Mutations at the interface of an antibody Fv with a DUF4177 domain protein

The starting design is an antibody Fv that sits against a DUF4177 domain-containing protein from Chloroflexota, mainly through its long CDR-H3 loop, with support from CDR-H1 and CDR-L1. All structures and outcomes described here are model predictions, and none has been measured. Residues are numbered sequentially along each chain.

Target sequence: MSSSPQWEYLTVLVAPEILDYKELHPKAVNGQELQNWKKLDLNTFLGQLGANHWEMTGTISISVDESRAGTSYLFFKRIMS

Starting design: VH: QVQLVQSGAEVKKPGSSVKVSCKASGGTVKVYEISWVRQAPGQGLEWMGWIILRYGPTNYAQKFQGRVIITADESSNTAYMELNSLKSEDTAVYYCAKYVPVPSEEYDWLYVYVIDIWGQGTMVTVSS VL: DIVLTQTPLSLPVSLGDQASISCRSSQSDTILDPNELLHWYLQKPGQSPKLLIYKLSNRASGVPDRFSGSGSGTDFTLKISRVEAEDLGVYFCSQSGGGKQPTFGAGTKLELK

Predicted starting complex, target first:
């Protein structure tokens, strides 16, 4: 390859359901809320991303307030084909 | 055109092991995104396990956990499935099958990986 | 885990008949619509399975238009409008591409009366 690989990026917001604080769910991808996100299993979701060649590259935790308790951003990269 | 060619039929004794090869050819095919599926005579299709990513973990059906080893050799572009501690119930045709990505209509950051390309099958007979 | 239940298990037909095969899936926790995850395979006698229909209703290359897939949610149907001799064999529904291990229905044998 004559040029450096190009990367594309994906941002995932994970959040607990307020009544089920101990379980995190994938709430949004690139700012778009996932349908029925509270029913989605995080491990299954990560498996889907892995099968699609998305590699996690970093995380950012959000400071706690009432509407955002326990939320985090996960960042993924994938080589553009 | 992608093709999967498997090793020949084998006759094995109970308690032994078998290792079936699956060589990929055509295009820029790599021996990842492959499932192994078996079919006992007159029976349906039974998924055994997959190897999806280079250097990533393999995943095995619970029924075969501890007895099956799925590997890949990039230099020969060949995937392998080894099944240990063979029993008569393991008599089956063993297939390797490769996924093809199809774009998701819901999310542009996902592909649906569909099993499309199948090897010709390898008959393994386990008898005393 | 996703469970697929096919009915009937055996479908005797005469050539020219319409045939219909049902596949029912268990609830899934994947992010994709179940319609995107359902595929159909045909295995003719002595052959490997071949992809017939993918993502509910898309015919694979070379599959004639007498084959159609439909359904939504948990209930899926494969129809053959006029059965021909080359259509005989075992039909499997399958669910895959949702990040979980693939599963197959038990199969439906399409055979002459």
């Amino acid at each position: 390859m004559s040029s450096s690989p190009q990367w594309e990026y994906l941002t995932v917001l994970v959040a607990p359901e307020i009544l089920d604080y101990k379980e995190l769910h994938p709430k949004a991808v690139n700012g778009q809320e996932l349908q029925n996100w509270k029913k989605l299993d995080l491990n299954t979701f990560l498996g889907q991303l892995g099968a699609n060649h998305w590699e996690m590259t970093g995380t950012i935790s959000i400071s706690v307030d009432e509407s955002r308790a326990g939320t985090s951003y996960l960042f993924f990269k994938r080589i553009m084909s | 055109q992608v093709q999967l060619v498997q090793s020949g039929a084998e006759v094995k004794k109970p308690g032994s092991s078998v290792k079936v090869s699956c060589k990929a050819s055509g295009g820029t095919v790599k021996v990842y995104e492959i499932s192994w599926v078996r079919q006992a005579p007159g029976q349906g299709l039974e998924w055994m396990g997959w190897i999806i990513l280079r250097y990533g973990p393999t995943n095995y059906a619970q029924k075969f956990q501890g007895r099956v080893i799925i590997t890949a050799d990039e230099s020969s572009n060949t995937a392998y499935m080894e099944l240990n501690s063979l029993k008569s119930e393991d008599t089956a045709v063993y297939y390797c099958a490769k996924y093809v990505p199809v774009p998701s209509e819901e999310y542009d950051w996902l592909y649906v990986y569909v099993i499309d390309i199948w090897g010709q099958g390898t008959m393994v007979t386990v008898s005393s | 885990d996703i469970v697929l239940t096919q009915t009937p298990l055996s479908l005797p037909v005469s050539l020219g008949d319409q045939a219909s095969i049902s596949c029912r899936s268990s609830q899934s926790d994947t992010i994709l619509d179940p319609n995107e995850l359902l595929h159909w395979y045909l295995q003719k006698p002595g052959q490997s399975p071949k992809l017939l229909i993918y993502k509910l209703s898309n015919r694979a290359s070379g599959v004639p238009d007498r084959f159609s897939g439909s359904g939504s949610g948990t209930d899926f149907t494969l129809k053959i409008s006029r059965v021909e001799a080359e259509d005989l064999g075992v039909y499997f529904c399958s669910q895959s591409g949702g990040g979980k291990q693939p599963t197959f229905g038990a199969g439906t044998k399409l055979e002459l009366k």

In CDR-H3, heavy-chain W109 lies on a hydrophobic patch formed by target strand residues L10 and V29 and helix residues F45 and L49, and its backbone hydrogen-bonds to target W54. Heavy-chain L110 and Y113 rest against target N52, which also hydrogen-bonds to the backbone of heavy-chain Y111. Heavy-chain E33 and Y113 hydrogen-bond to target H53, and heavy-chain Y107 leans on target L34. Light-chain I31 covers target L40, F45 and Q48. Each step is compared with the reference, the best design up to that point.

In step 1, per the model, heavy-chain Y113→V / light-chain G98→L probably impairs recognition of the target. Valine lacks the ring that meets target N52 and the hydroxyl available to target H53, while leucine adds bulk where glycine grazes target Q48. The variant cannot be placed reliably, so neither mutation can be singled out, and the starting design remains the reference.

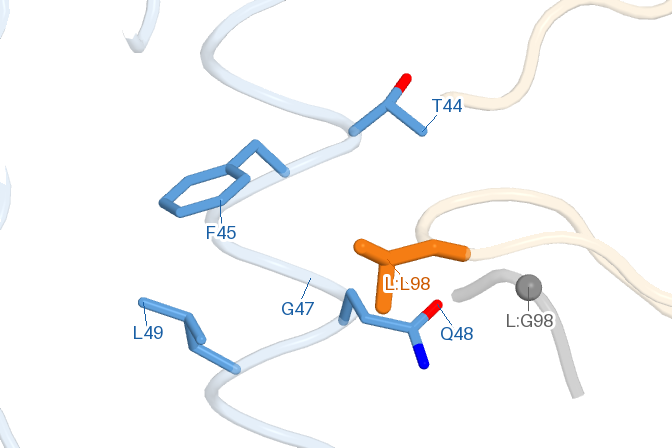
Light-chain G98→L is overlaid on the earlier pose near target T44, F45, G47, Q48 and L49, with the old side chain gray, the new one orange and target residues blue. These views use one predicted model apiece and draw its polar contacts as dashes; some don't hold up in repeat predictions, and the text doesn't count them.

In step 2, the heavy-chain I52→L/Y107→N variant is predicted to form a looser complex than the reference. Heavy-chain I52 has no persistent target contact, whereas Y107 lies against target L34. A small polar asparagine plausibly suits that leucine less than an aromatic ring does, though no dependable structure emerges to confirm it. Both mutations are dropped.

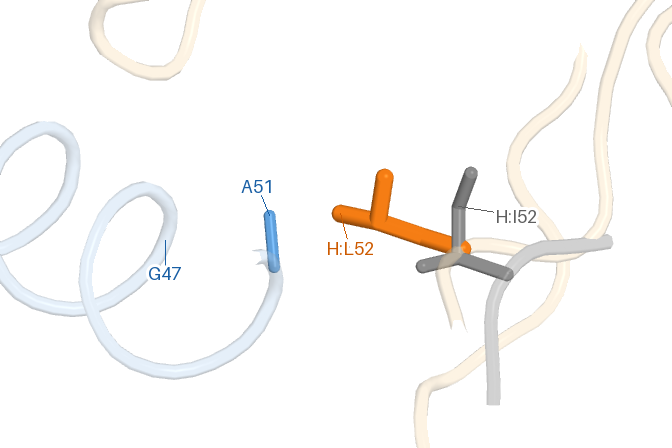
Heavy-chain I52→L is overlaid on the earlier pose near target G47 and A51.

In step 3, swapping in heavy-chain L53→Y/L110→Q/Y111→H is expected to give a weaker binder. Tyrosine enlarges a residue that only brushes target H53, and glutamine replaces a nonpolar contact with target N52. Histidine could in principle keep the backbone bond to that asparagine, but the variant's placement is uncertain. The reference stands.

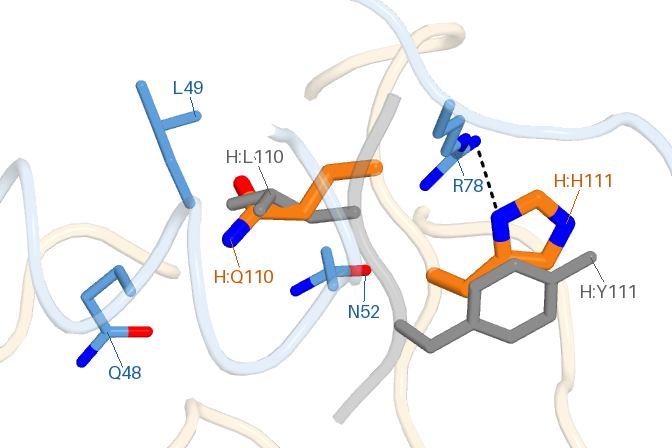
Heavy-chain L110→Q/Y111→H is shown with target Q48, L49, N52 and R78.

In step 4, following heavy-chain L53→I/Y111→Q / light-chain I31→H, the target is predicted to be bound less well. Histidine brings polarity to a site facing target L40 and F45, a possible cost. The heavy-chain mutations near target H53 and N52 may also contribute, and no clear binding mode is found. None is kept.

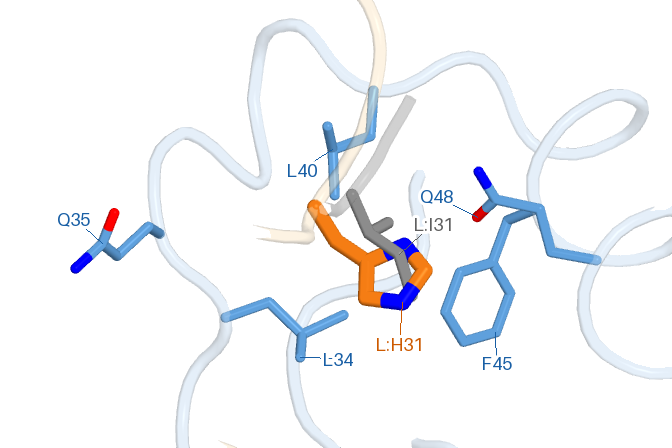
Light-chain I31→H is shown with target L34, Q35, L40, F45 and Q48.

In step 5, bearing heavy-chain Y113→W / light-chain D29→Q, the Fv is computed to bind less strongly. The larger indole may not fit where tyrosine meets target N52 and H53, and glutamine removes a charge lying loosely beside target K39. The model settles on no orientation, and the pair is discarded.

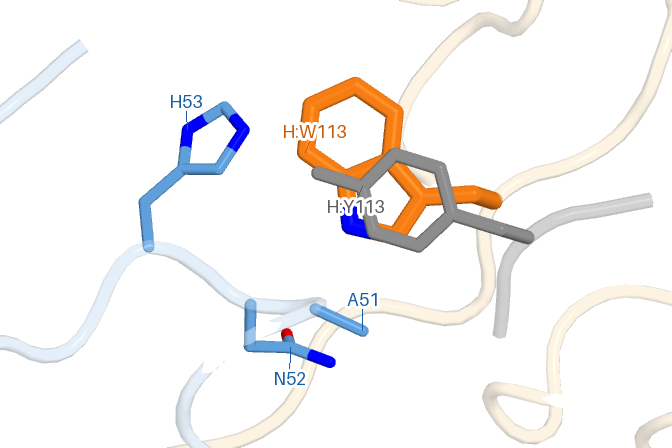
Heavy-chain Y113→W appears beside target A51, N52 and H53.

In step 6, the model indicates that heavy-chain Y113→V / light-chain I31→N probably weakens recognition. Valine again cannot supply the side-chain bond to target H53, and asparagine is a poor chemical match for target L40 and F45. Either could explain the loss, but the new contacts are unresolved. The reference is unchanged.

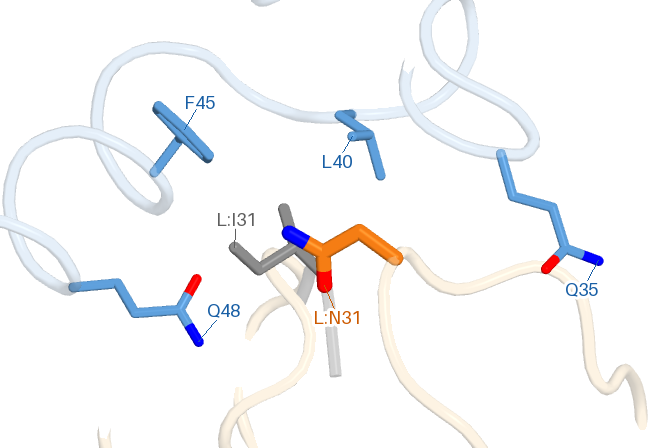
Light-chain I31→N appears beside target Q35, L40, F45 and Q48.

In step 7, the complex with the heavy-chain L110→S / light-chain D29→Q/T30→Y variant is modelled as less tight. Serine offers target N52 much less surface than leucine does, while light-chain D29 is peripheral and T30 makes no lasting contact. Lost packing is a reasonable guess, given no trustworthy structure, and the variant is set aside.

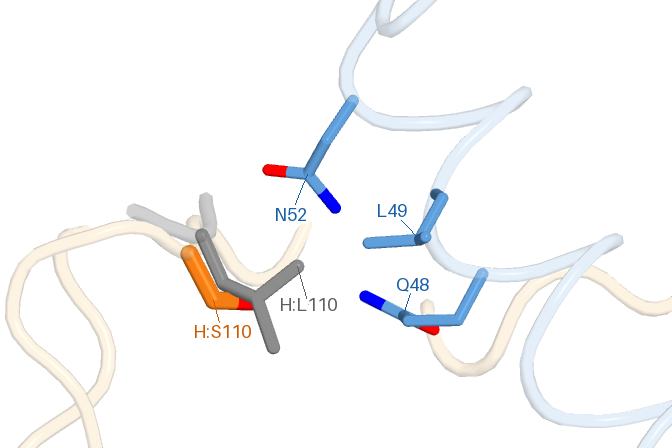
Heavy-chain L110→S is drawn with target Q48, L49 and N52.

In step 8, introducing heavy-chain W109→Q/Y111→H is predicted to leave a weaker binder. Glutamine cannot reproduce the broad nonpolar face that tryptophan presents to target L10, V29, F45 and L49. This seems costlier than changing heavy-chain Y111, which bonds through its backbone, although the variant has no well-defined position. Neither mutation is retained.

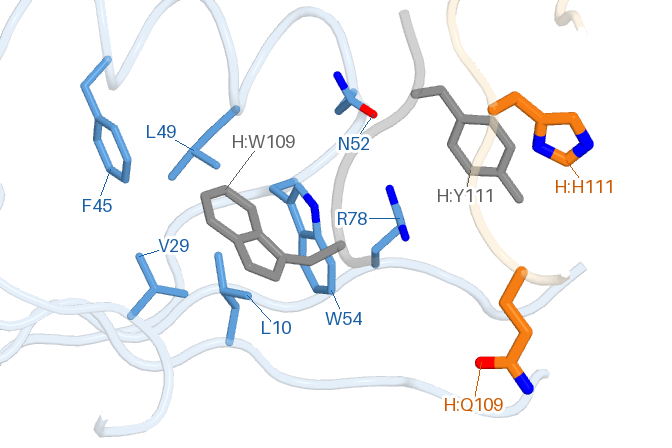
Heavy-chain W109→Q/Y111→H is overlaid on the earlier pose with target L10, V29, F45, L49, N52, W54 and R78.

In step 9, after heavy-chain E33→H/W109→S / light-chain G99→Q, the target is expected to be bound worse. Serine would leave the same hydrophobic patch largely uncovered, histidine replaces the carboxylate partner of target H53, and glutamine adds bulk near target G47 and Q48. With no reliable complex to separate these effects, the cause stays open. The starting design is still the reference.

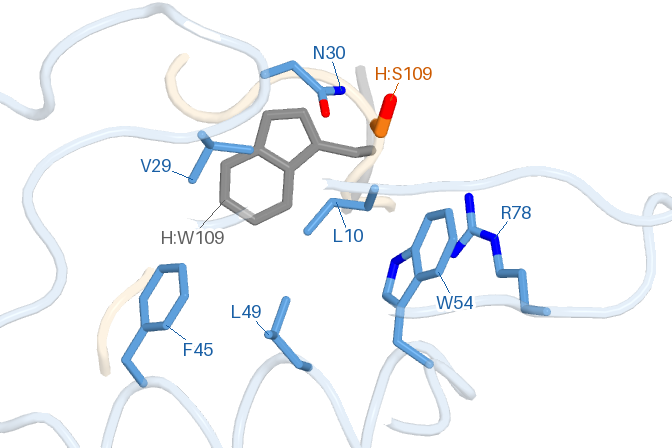
Heavy-chain W109→S is drawn with target L10, V29, N30, F45, L49, W54 and R78.

In step 10, carrying light-chain I31→L/G98→L, the Fv is predicted to bind far more strongly. Light-chain L31 keeps contact with target F45 and Q48 but gives up L40, and light-chain L98 now packs against target Q48, which glycine only skimmed. The gain plausibly comes from fuller coverage of the helix while position 31 stays hydrophobic. Light-chain G98→L was also in the unsuccessful step 1, so the accompanying mutation evidently matters. This variant becomes the reference.

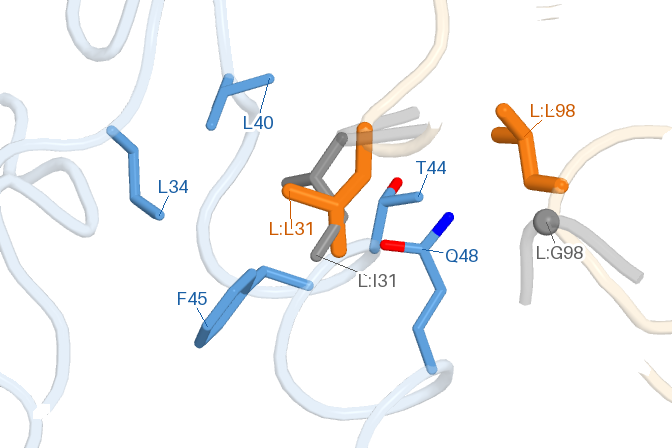
Light-chain I31→L/G98→L is shown with target L34, L40, T44, F45 and Q48.

In step 11, per the model, heavy-chain Y55→P/Y113→F / light-chain L31→A probably impairs recognition severely. Alanine shortens the side chain that reaches target F45, and phenylalanine removes the hydroxyl from a ring now resting on target N52 and H53. Heavy-chain Y55 has no stable contact, but proline could distort CDR-H2. The variant cannot be positioned with confidence and is rejected.

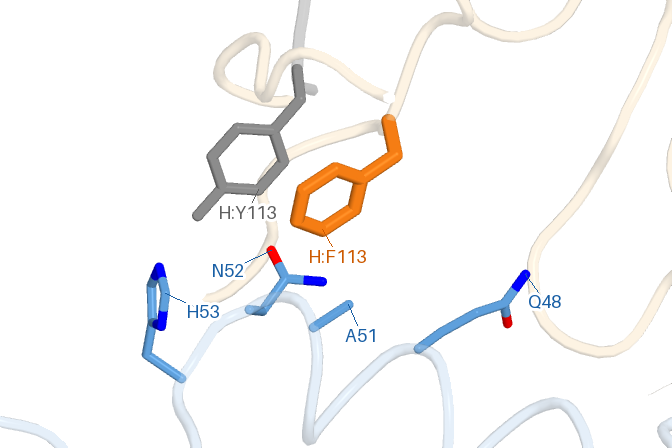
Heavy-chain Y113→F is shown with target Q48, A51, N52 and H53.

In step 12, the heavy-chain I52→S/Y111→D / light-chain K100→R variant forms a tighter predicted complex. Where lysine scarcely reached target A51, arginine hydrogen-bonds to that residue's backbone and to target H53, a likely benefit of its branched guanidinium group. Heavy-chain D111 preserves the backbone bond to target N52, and heavy-chain S52, like the isoleucine, makes no steady contact. Target R78 loses both the tyrosine's packing and a bond from the heavy-chain W109 backbone, apparently at a tolerable cost. All three mutations are carried forward.

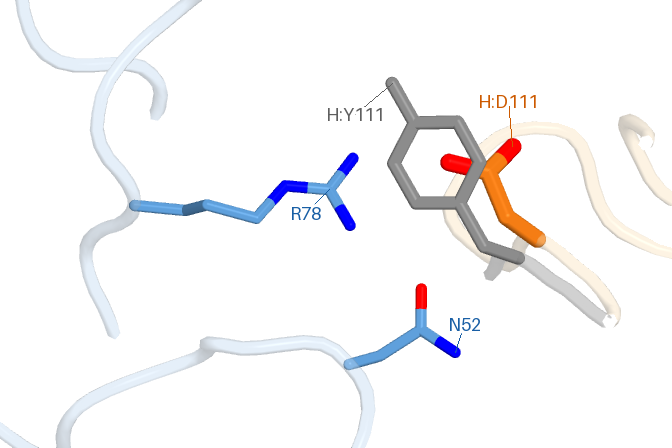
Heavy-chain Y111→D appears beside target N52 and R78.

In step 13, swapping in light-chain S96→G/G99→E is expected to give a stronger binder. Glutamate replaces a glycine that just brushed target A51, and it both packs against and hydrogen-bonds to target Q48, whose amide can donate to a carboxylate. This may outweigh the loss of the bond between light-chain R100 and target H53. Light-chain position 96 has no consistent contact before or after, so any effect there is probably indirect. The pair joins the reference.

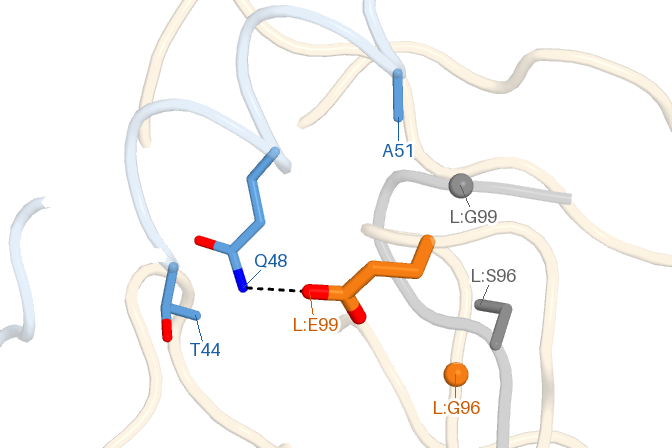
Light-chain S96→G/G99→E appears with target T44, Q48 and A51.

In step 14, following heavy-chain D111→T / light-chain L98→M, the target is predicted to be bound far worse. Threonine adds a hydrogen bond to target N52, but methionine leaves target Q48 and only grazes A51. The Fv shifts: heavy-chain Y107 loses its bond to the target Q35 backbone, and heavy-chain W109 and light-chain L31 both come away from target L34. The local gain apparently cannot offset these wider losses, and the reference is kept.

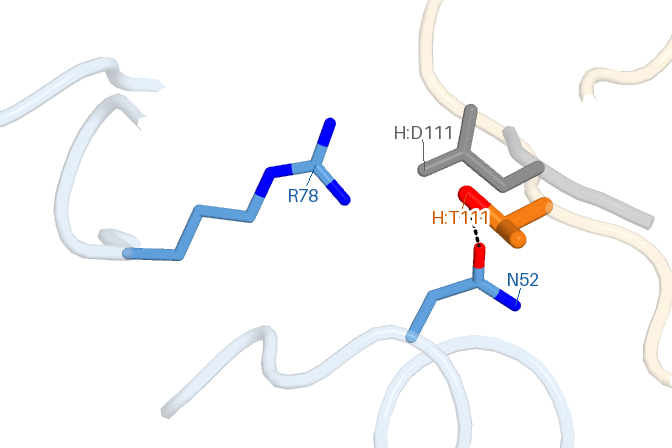
Heavy-chain D111→T is drawn with target N52 and R78.

In step 15, bearing heavy-chain Y107→W/D111→Y / light-chain D29→E, the Fv is computed to bind less strongly. Tryptophan covers target Q32 and L34 but forfeits the bond to the Q35 backbone. The restored tyrosine again meets target R78, and glutamate stays marginal near target K39. Elsewhere, heavy-chain Y113 trades its bond to target H53 for packing on N52, while light-chain R100 regains a bond to that histidine. Heavy-chain W109 stops packing against target W54, and light-chain E99 loses its bond to target Q48. Added aromatic surface seems not to repay the disturbed contacts, and the mutations are dropped.

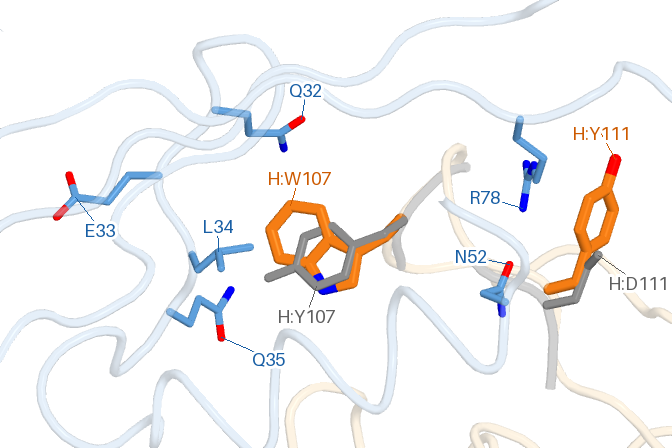
Heavy-chain Y107→W/D111→Y is drawn with target Q32, E33, L34, Q35, N52 and R78.

In step 16, the model suggests that heavy-chain Y55→V/Y113→R / light-chain L98→G greatly impairs recognition. Arginine loses the bond to target H53 and hardly reaches A51 and N52, glycine gives up the packing on target Q48, and heavy-chain position 55 remains peripheral. Heavy-chain L110 gains contact with target Q48, while light-chain E99 meets target T44 and bonds to Q48 through its backbone instead of its side chain. Heavy-chain Y107 loses its bond to target Q35, and light-chain L31 its contact with target L34, suggesting a broadly poorer fit. The variant is not adopted.

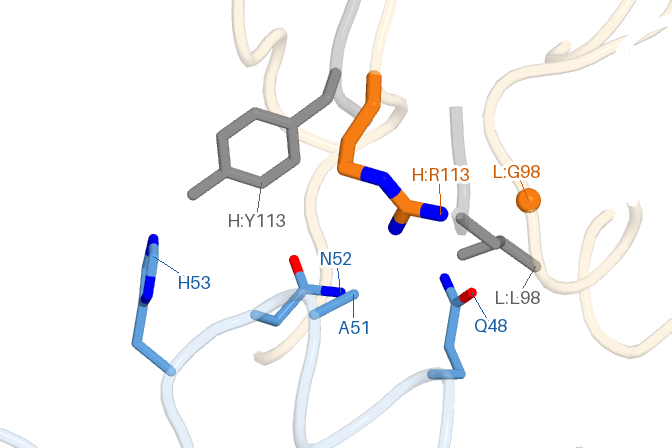
Heavy-chain Y113→R / light-chain L98→G is shown with target Q48, A51, N52 and H53.

The best design overall is that of step 13, which carries heavy-chain I52→S/Y111→D and light-chain I31→L/S96→G/G98→L/G99→E/K100→R. Its interface is modelled with confidence, and it is predicted to bind far better than the starting design.

Final design: VH: QVQLVQSGAEVKKPGSSVKVSCKASGGTVKVYEISWVRQAPGQGLEWMGWISLRYGPTNYAQKFQGRVIITADESSNTAYMELNSLKSEDTAVYYCAKYVPVPSEEYDWLDVYVIDIWGQGTMVTVSS VL: DIVLTQTPLSLPVSLGDQASISCRSSQSDTLLDPNELLHWYLQKPGQSPKLLIYKLSNRASGVPDRFSGSGSGTDFTLKISRVEAEDLGVYFCSQGGLERQPTFGAGTKLELK

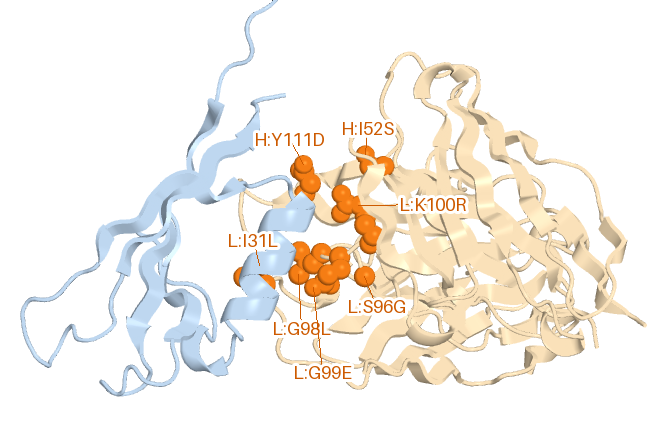
The whole final complex is shown with the target pale blue, the binder pale orange and the side chains that differ from the start as orange spheres.

The predictions favor a binder that covers the target's hydrophobic patch and surrounds it with hydrogen bonds, although no mutation was tested alone and each preference is an inference. On the heavy chain, they favor W109 over target L10, V29, L34, F45, L49 and W54, Y107 at target L34 and the Q35 backbone, L110 against target N52, and E33 and Y113 as partners for target H53. Heavy-chain position 111 reaches target N52 through its backbone and accommodates aspartate. On the light chain, they favor leucine at 31 against target L34 and F45, leucine at 98 and glutamate at 99 around target Q48, and arginine at 100 for the target A51 backbone. The changes to avoid, each seen only in variants predicted to bind worse, are small or polar replacements for heavy-chain W109, heavy-chain L110 or light-chain L31, the tested substitutes for heavy-chain Y107 and Y113, even aromatic ones, and methionine or glycine in place of light-chain L98.